# Mutating a nanobody against a bacterial thioesterase

The target was a bacterial acyl-CoA thioesterase of the YbgC/FadM family. The nanobody's site covered a strand near the target's N-terminus, neighboring strands and loops, and part of a helix.

Target sequence: MNDSNRQTHLFSAQVYYEDTDHSGVVYHANYLKFFERAREDIIGISKLSDMWHEQGIGFAVYKVSLGFHDGAVFGDLLDIKTTWEKQGDYRVVFFQEAWRPDATKPAVTCTLELVCLGPNKKLIPIPDLDFLI

Starting nanobody: QVQLQESGGGLVQAGGSLRLSCTTSGFTFPNGGVSWFRQAPGEEREFVGAILRRGRLLYYADSVKGRFTISRDNAKNTFYLQMNSLKTEDTAVYYCAAGSRVTTVRKLYDYWGQGTQVTVSS

The two are predicted to dock like this:
Amino acid sequence: MNDSNRQTHLFSAQVYYEDTDHSGVVYHANYLKFFERAREDIIGISKLSDMWHEQGIGFAVYKVSLGFHDGAVFGDLLDIKTTWEKQGDYRVVFFQEAWRPDATKPAVTCTLELVCLGPNKKLIPIPDLDFLI
Amino acid sequence: QVQLQESGGGLVQAGGSLRLSCTTSGFTFPNGGVSWFRQAPGEEREFVGAILRRGRLLYYADSVKGRFTISRDNAKNTFYLQMNSLKTEDTAVYYCAAGSRVTTVRKLYDYWGQGTQVTVSS
Repeated sequence: MNDSNRQTHLFSAQVYYEDTDHSGVVYHANYLKFFERAREDIIGISKLSDMWHEQGIGFAVYKVSLGFHDGAVFGDLLDIKTTWEKQGDYRVVFFQEAWRPDATKPAVTCTLELVCLGPNKKLIPIPDLDFLI
Repeated sequence: QVQLQESGGGLVQAGGSLRLSCTTSGFTFPNGGVSWFRQAPGEEREFVGAILRRGRLLYYADSVKGRFTISRDNAKNTFYLQMNSLKTEDTAVYYCAAGSRVTTVRKLYDYWGQGTQVTVSS
């Protein structure tokens, strides 16, 4: 059977002056912030807050790899496409792309591994979360 | 309160076209949008396609890609699903869903319309 079950999330991020450097393009590290906002939208900000305050559970980035192919500019409305998969009991791998308007390829690509830490900062299995079904 | 109402369903011959509408009210999510799902008898609701409220990014299930088009009219608070080249396997109840996030994951939507029946005859 063809595995077309990969879940997809769509998100928009507006580029502001504060996101750019002197050259007029988005400073490369700020793409991590756009990608994080997309992941927080997937998981749910209220859910993340409840997990932390009620259970002492949080996500931590284990590994990230970025590819830079184009520079977004002030005023761009970036389209962020995210897919993900759970890899074993302890990791969720996110695949994220940032697209400029009318582009034929993503400006930035990202592969990111999340792990989950429990109340004593110990690694725990990824909880059952609605976005992982 | 977010409310959604689908319309435009009906009976159509295979190869024909229909346009469904999803009229929204109370929808104020800045990064939200509308997704279309469908449910054939005895099956789970399956994702059809999605559009962000701000309008550039569209996503379609492989089974409908190239045949279905999603659009919106912000002045009317209405989202459309244009279905062309209809097949008998497109027969289903079609639902629009809205939320603060736009995804293929059904469980993440809190607001659903009542559904509109589409029947494609051979």

Numbering runs sequentially along each chain, without an antibody scheme. Every structure and outcome here was computed, and none was confirmed by experiment. Each mutant was compared with the parent sequence, the best design up to that point.

## 1. Positions 105 and 106

The first mutant changed V to L at position 105 and R to S at position 106, both in CDR3. V105 had rested against target Q7, W84 and F131, while R106 had no lasting partner. The modelled interaction got much stronger, and both mutations were kept.

L105 touched only target Q7, and S106 made no regular contact. Nanobody R101 gained packing with target I42 and a salt bridge to target D130, whose backbone now hydrogen-bonded to nanobody K107. The loop may have settled better, though neither mutation could be credited alone.

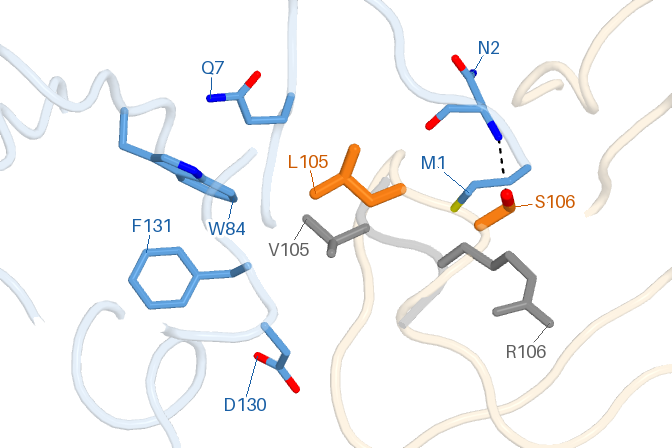
V to L at position 105 and R to S at position 106 (old side chains gray, new orange), with target Q7, W84, D130 and F131 in blue. These views use one predicted model apiece and draw its polar contacts as dashes; the text follows the consensus of the predictions, so the two can differ.

## 2. Position 106

Changing S to L at position 106 replaced a residue with no consistent target contact. The modelled interaction got weaker. Leucine found no partner either, so its greasy side chain may have been left exposed.

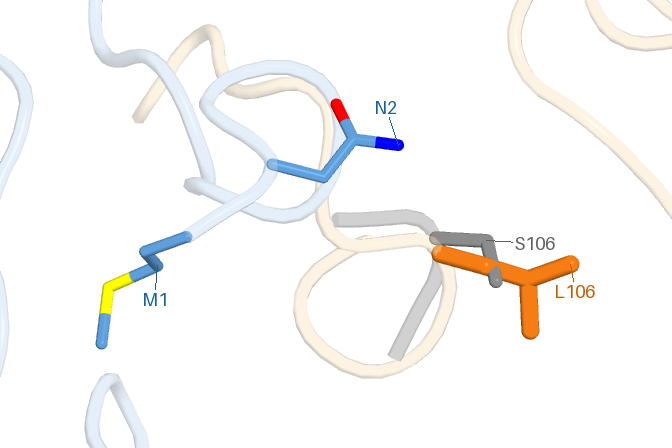
S to L at position 106, with target M1 and N2.

## 3. Position 105

This mutant changed L to Y at position 105, where leucine had touched target Q7. The result was a weaker modelled interaction. Tyrosine kept that contact and reached target I133, but nanobody K107 lost its hydrogen bond to target D130. The larger ring perhaps nudged the loop aside.

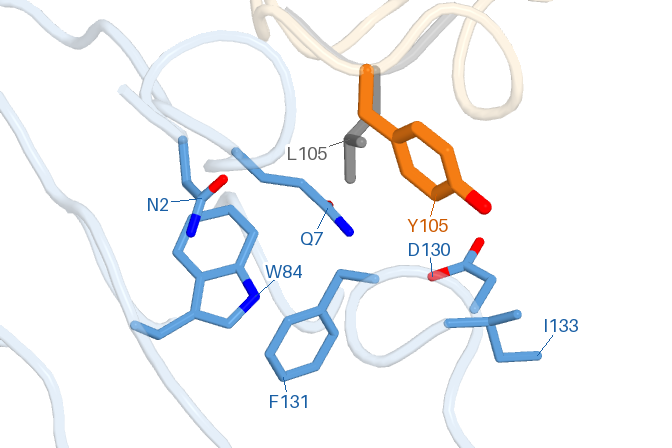
L to Y at position 105, with target Q7, D130 and I133.

## 4. Position 106

Next came S to E at position 106, adding a charge where serine had no regular partner. The modelled interaction stayed about the same, and serine was retained. Glutamate did not engage the target either, consistent with an exposed position that accepted either polar residue.

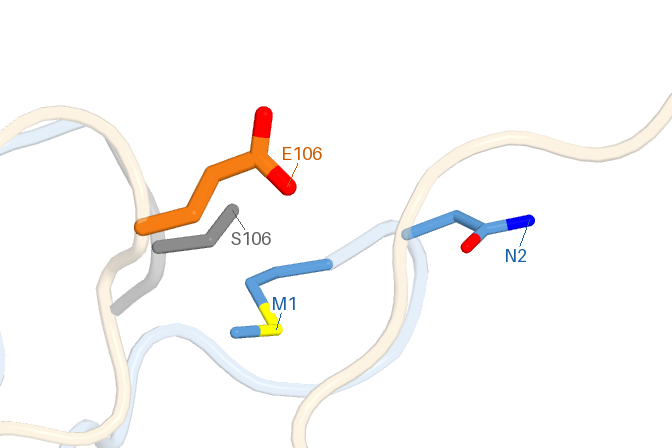
S to E at position 106, with target M1 and N2.

## 5. Positions 59 and 101

Y to W at position 59, in CDR2, came with R to T at position 101. Y59 had lain against target T8, L10 and K81, and R101 had engaged target D41, I42 and D130. The modelled interaction weakened.

The nanobody shifted. W59 lacked the contact with target K81, T101 hydrogen-bonded to the backbone of target L10, and nanobody L108 left target D130 and F131. New contacts elsewhere apparently did not compensate. Losing arginine's reach and charge was a plausible cause, but tryptophan could have contributed.

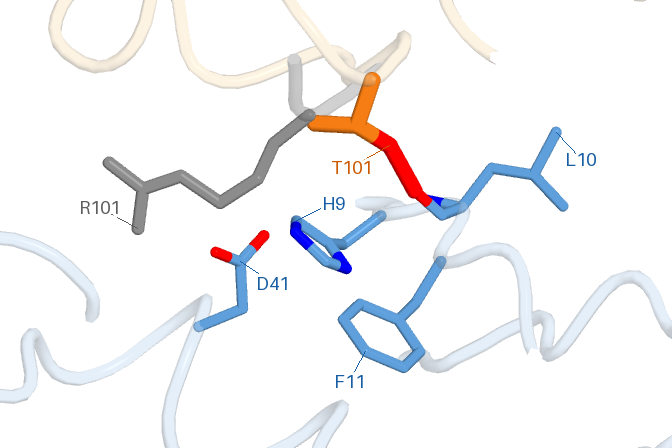
R to T at position 101, with the old nanobody laid onto the new pose and target H9, L10, F11 and D41.

## 6. Position 104

The mutation was T to I at position 104. Threonine had packed against target T8, paired with it backbone to backbone, and hydrogen-bonded to that backbone through its side chain. The modelled interaction became much weaker, and the nanobody could not be placed reliably. Isoleucine has no hydroxyl, which suggested that this group helped fasten CDR3 to the strand.

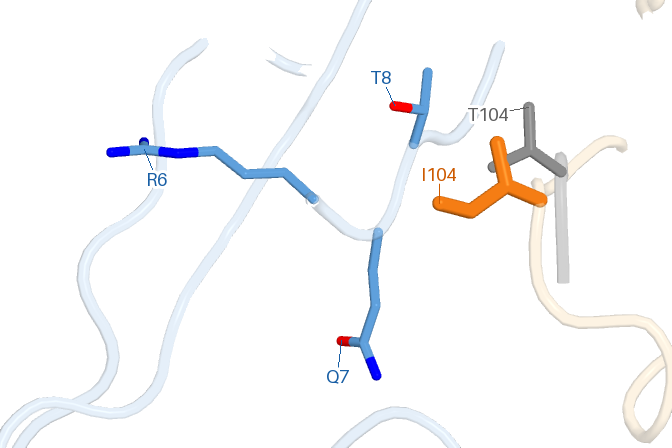
T to I at position 104, with target R6, Q7 and T8.

## 7. Positions 59 and 102

This mutant combined Y to F at position 59 with V to D at position 102. Y59 had touched target T8, L10 and K81, while V102 had packed and paired backbones with L10. The modelled interaction weakened sharply, leaving no trustworthy arrangement. A charge beside the target's leucine was probably costly, though it was not tested alone.

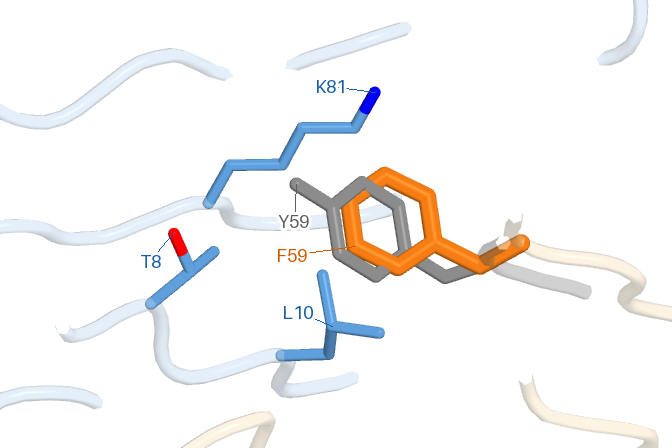
Y to F at position 59, with target T8, L10 and K81.

## 8. Position 103

Changing T to Q at position 103 lengthened a side chain that had sat against target H9. A much weaker modelled interaction followed, with the nanobody's placement uncertain. Glutamine may have been too long for this closely paired stretch.

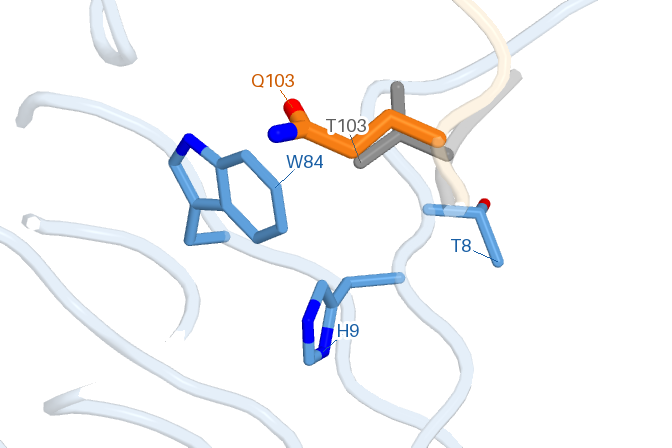
T to Q at position 103, with target T8, H9 and W84.

## 9. Positions 59 and 105

Y to R at position 59 accompanied L to D at position 105. Tyrosine had contacted target T8, L10 and K81, and leucine target Q7. The modelled interaction got far weaker, and no dependable structure emerged. Arginine might have repelled target K81, or aspartate might have suited leucine's partly nonpolar surroundings poorly.

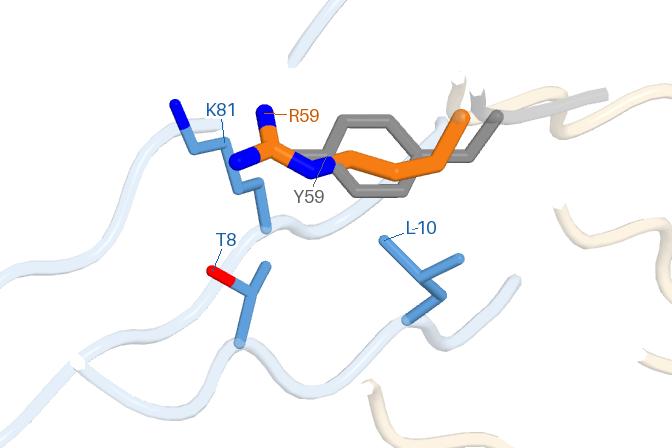
Y to R at position 59, with target T8, L10 and K81.

## 10. Positions 57 and 102

Here the mutations were L to I at position 57 and V to T at position 102. Both old residues had touched target L10, and L57 also met target D79. The modelled interaction was much weaker, with no reliable placement. Packing around L10 may have been sensitive to altered branching, added polarity or both.

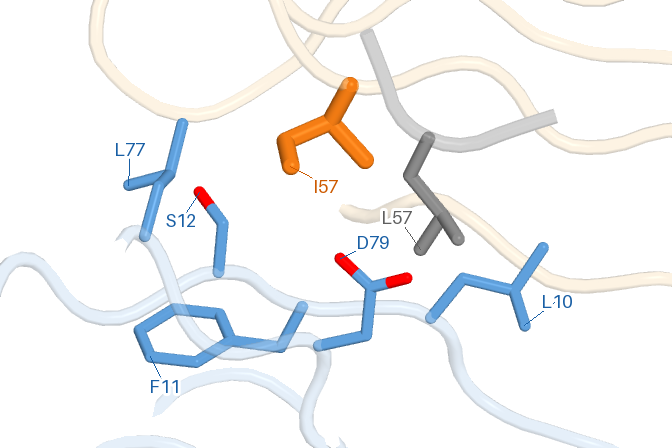
L to I at position 57, with target L10, L77 and D79.

## 11. Position 59

Y to K at position 59 removed the ring lying against target T8, L10 and K81. This made the modelled interaction much weaker and left the contacts uncertain. Repulsion from target K81 was a likely reason, one that also fitted the earlier arginine mutant.

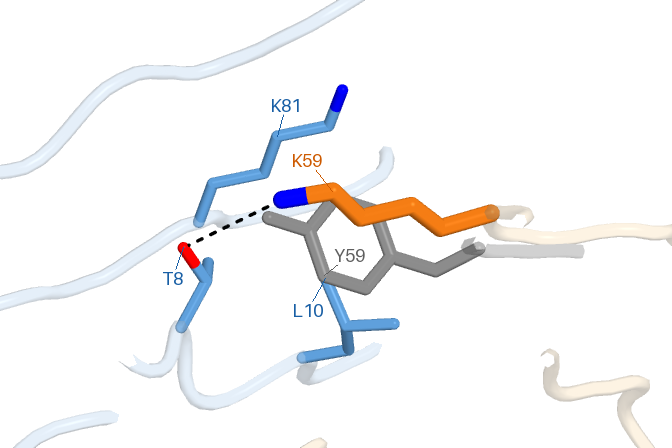
Y to K at position 59, with target T8, L10 and K81.

## 12. Position 58

L to R at position 58 changed a CDR2 residue with no lasting target contact. The modelled interaction got stronger, and this mutant became the parent sequence.

Arginine had no regular partner either, but nanobody L52 gained contact with target S12, and nanobody L57 with target K81 and W99. The benefit seemed indirect, and the contacts did not reveal how it arose.

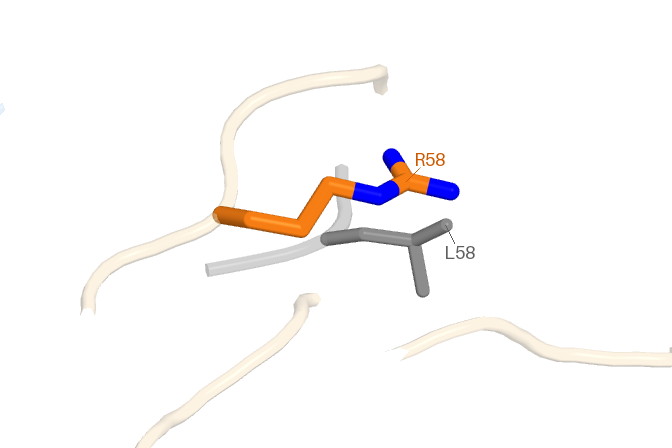
L to R at position 58, with no target residue near enough to draw.

## 13. Position 55

G to Y at position 55 added a ring where glycine had only grazed target L77 and D79. The modelled interaction came out weaker.

Tyrosine lay against target S12 and L77, but nanobody L52 lost S12, and nanobody R56 lost its backbone hydrogen bond to target D79 and its contact with target P101. The loop may have depended on glycine's small size or flexibility.

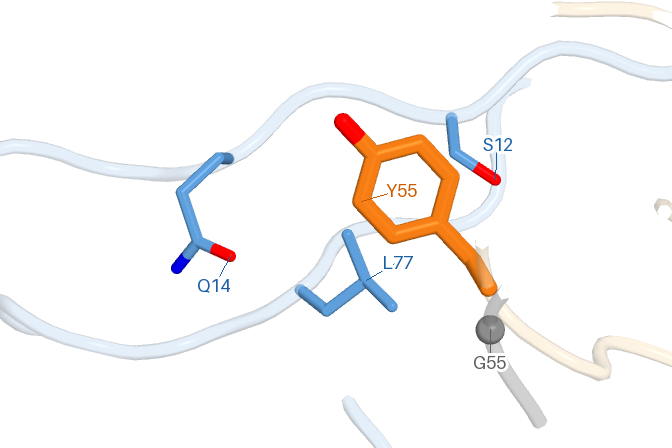
G to Y at position 55, with the old nanobody laid onto the new pose and target S12, Q14 and L77.

## 14. Positions 55 and 59

This mutant paired G to Q at position 55 with Y to Q at position 59. Glycine had brushed target L77 and D79, while tyrosine had touched target T8, L10 and K81 and, in this parent sequence, hydrogen-bonded to T8. The modelled interaction got much weaker.

Q55 touched target L77 and hydrogen-bonded to D79, while Q59 rested against target T8 and L10. Nanobody L52 and R56 lost the same contacts as in the previous mutant, again suggesting a cost to replacing glycine.

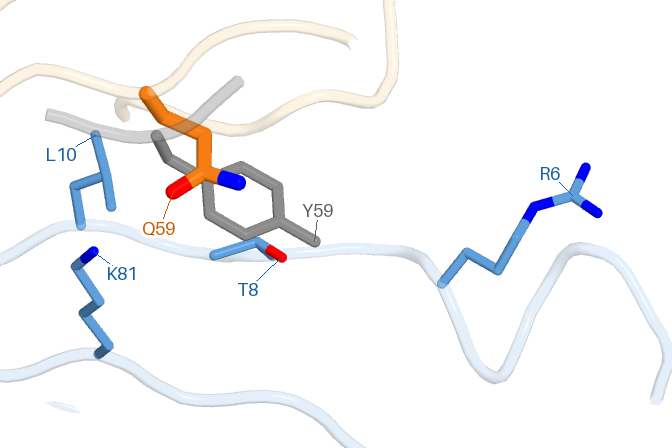
Y to Q at position 59, with target R6, T8, L10 and K81.

## 15. Position 59

Y to Q at position 59 then came alone, replacing the same ring beside target T8, L10 and K81. The modelled interaction grew stronger, and the mutation was kept.

Q59 touched target T8 and hydrogen-bonded to target K81, and nanobody R54 gained a hydrogen bond to target Q14, although L52 lost target S12. A neutral amide probably suited the target's lysine. The previous mutant's loss therefore pointed to glutamine at position 55, alone or in combination.

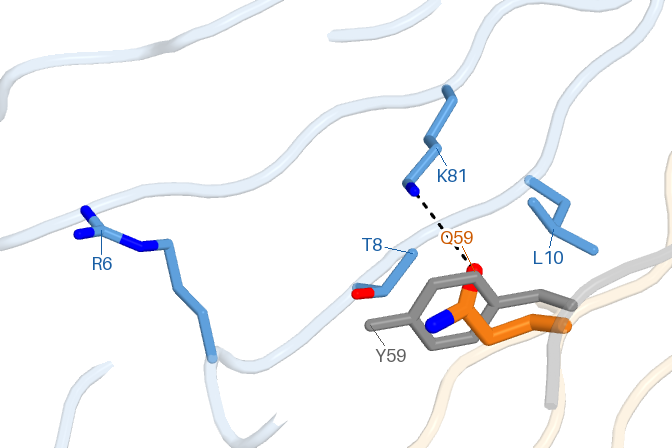
Y to Q at position 59, beside target R6, T8, L10 and K81.

## What this target wants from a binder

Mutant 15 was the best design, with a confidently modelled interface and a much stronger predicted interaction than the start. It carried the new residues R58, Q59, L105 and S106.

Final nanobody: QVQLQESGGGLVQAGGSLRLSCTTSGFTFPNGGVSWFRQAPGEEREFVGAILRRGRLRQYADSVKGRFTISRDNAKNTFYLQMNSLKTEDTAVYYCAAGSRVTTLSKLYDYWGQGTQVTVSS

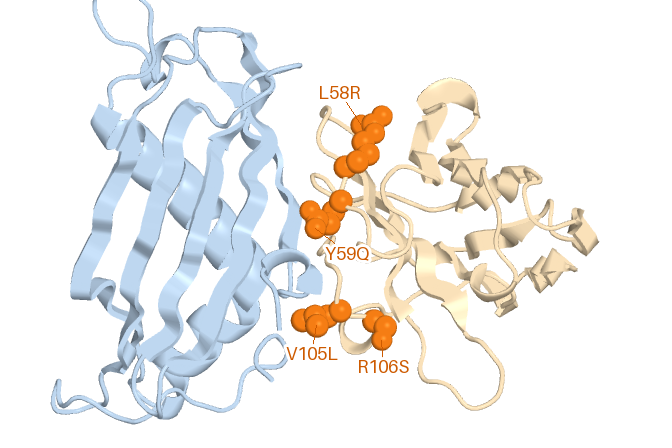
The final complex, with the target pale blue, the nanobody pale orange and the changed side chains as orange spheres.

The predictions favored a CDR3 paired with the target strand from T8 to L10, using nonpolar V102, compact T103 and hydroxyl-bearing T104. Beside these, the long, positive R101 reached target D41, I42 and D130, while the aliphatic L105 and L108 met target F131.

In CDR2, they favored glycine at position 55, leucine at 57 against target K81 and W99, and a neutral hydrogen-bonding side chain at 59. Nanobody R56 supplied a salt bridge to target D102. Positions 58 and 106 lacked regular contacts, yet both fared better with polar residues than with leucine.

The predictions argued against positive charge at nanobody position 59, tyrosine at 105, replacing G55 and disturbing positions 102 to 104, although position 102 was only changed alongside other mutations.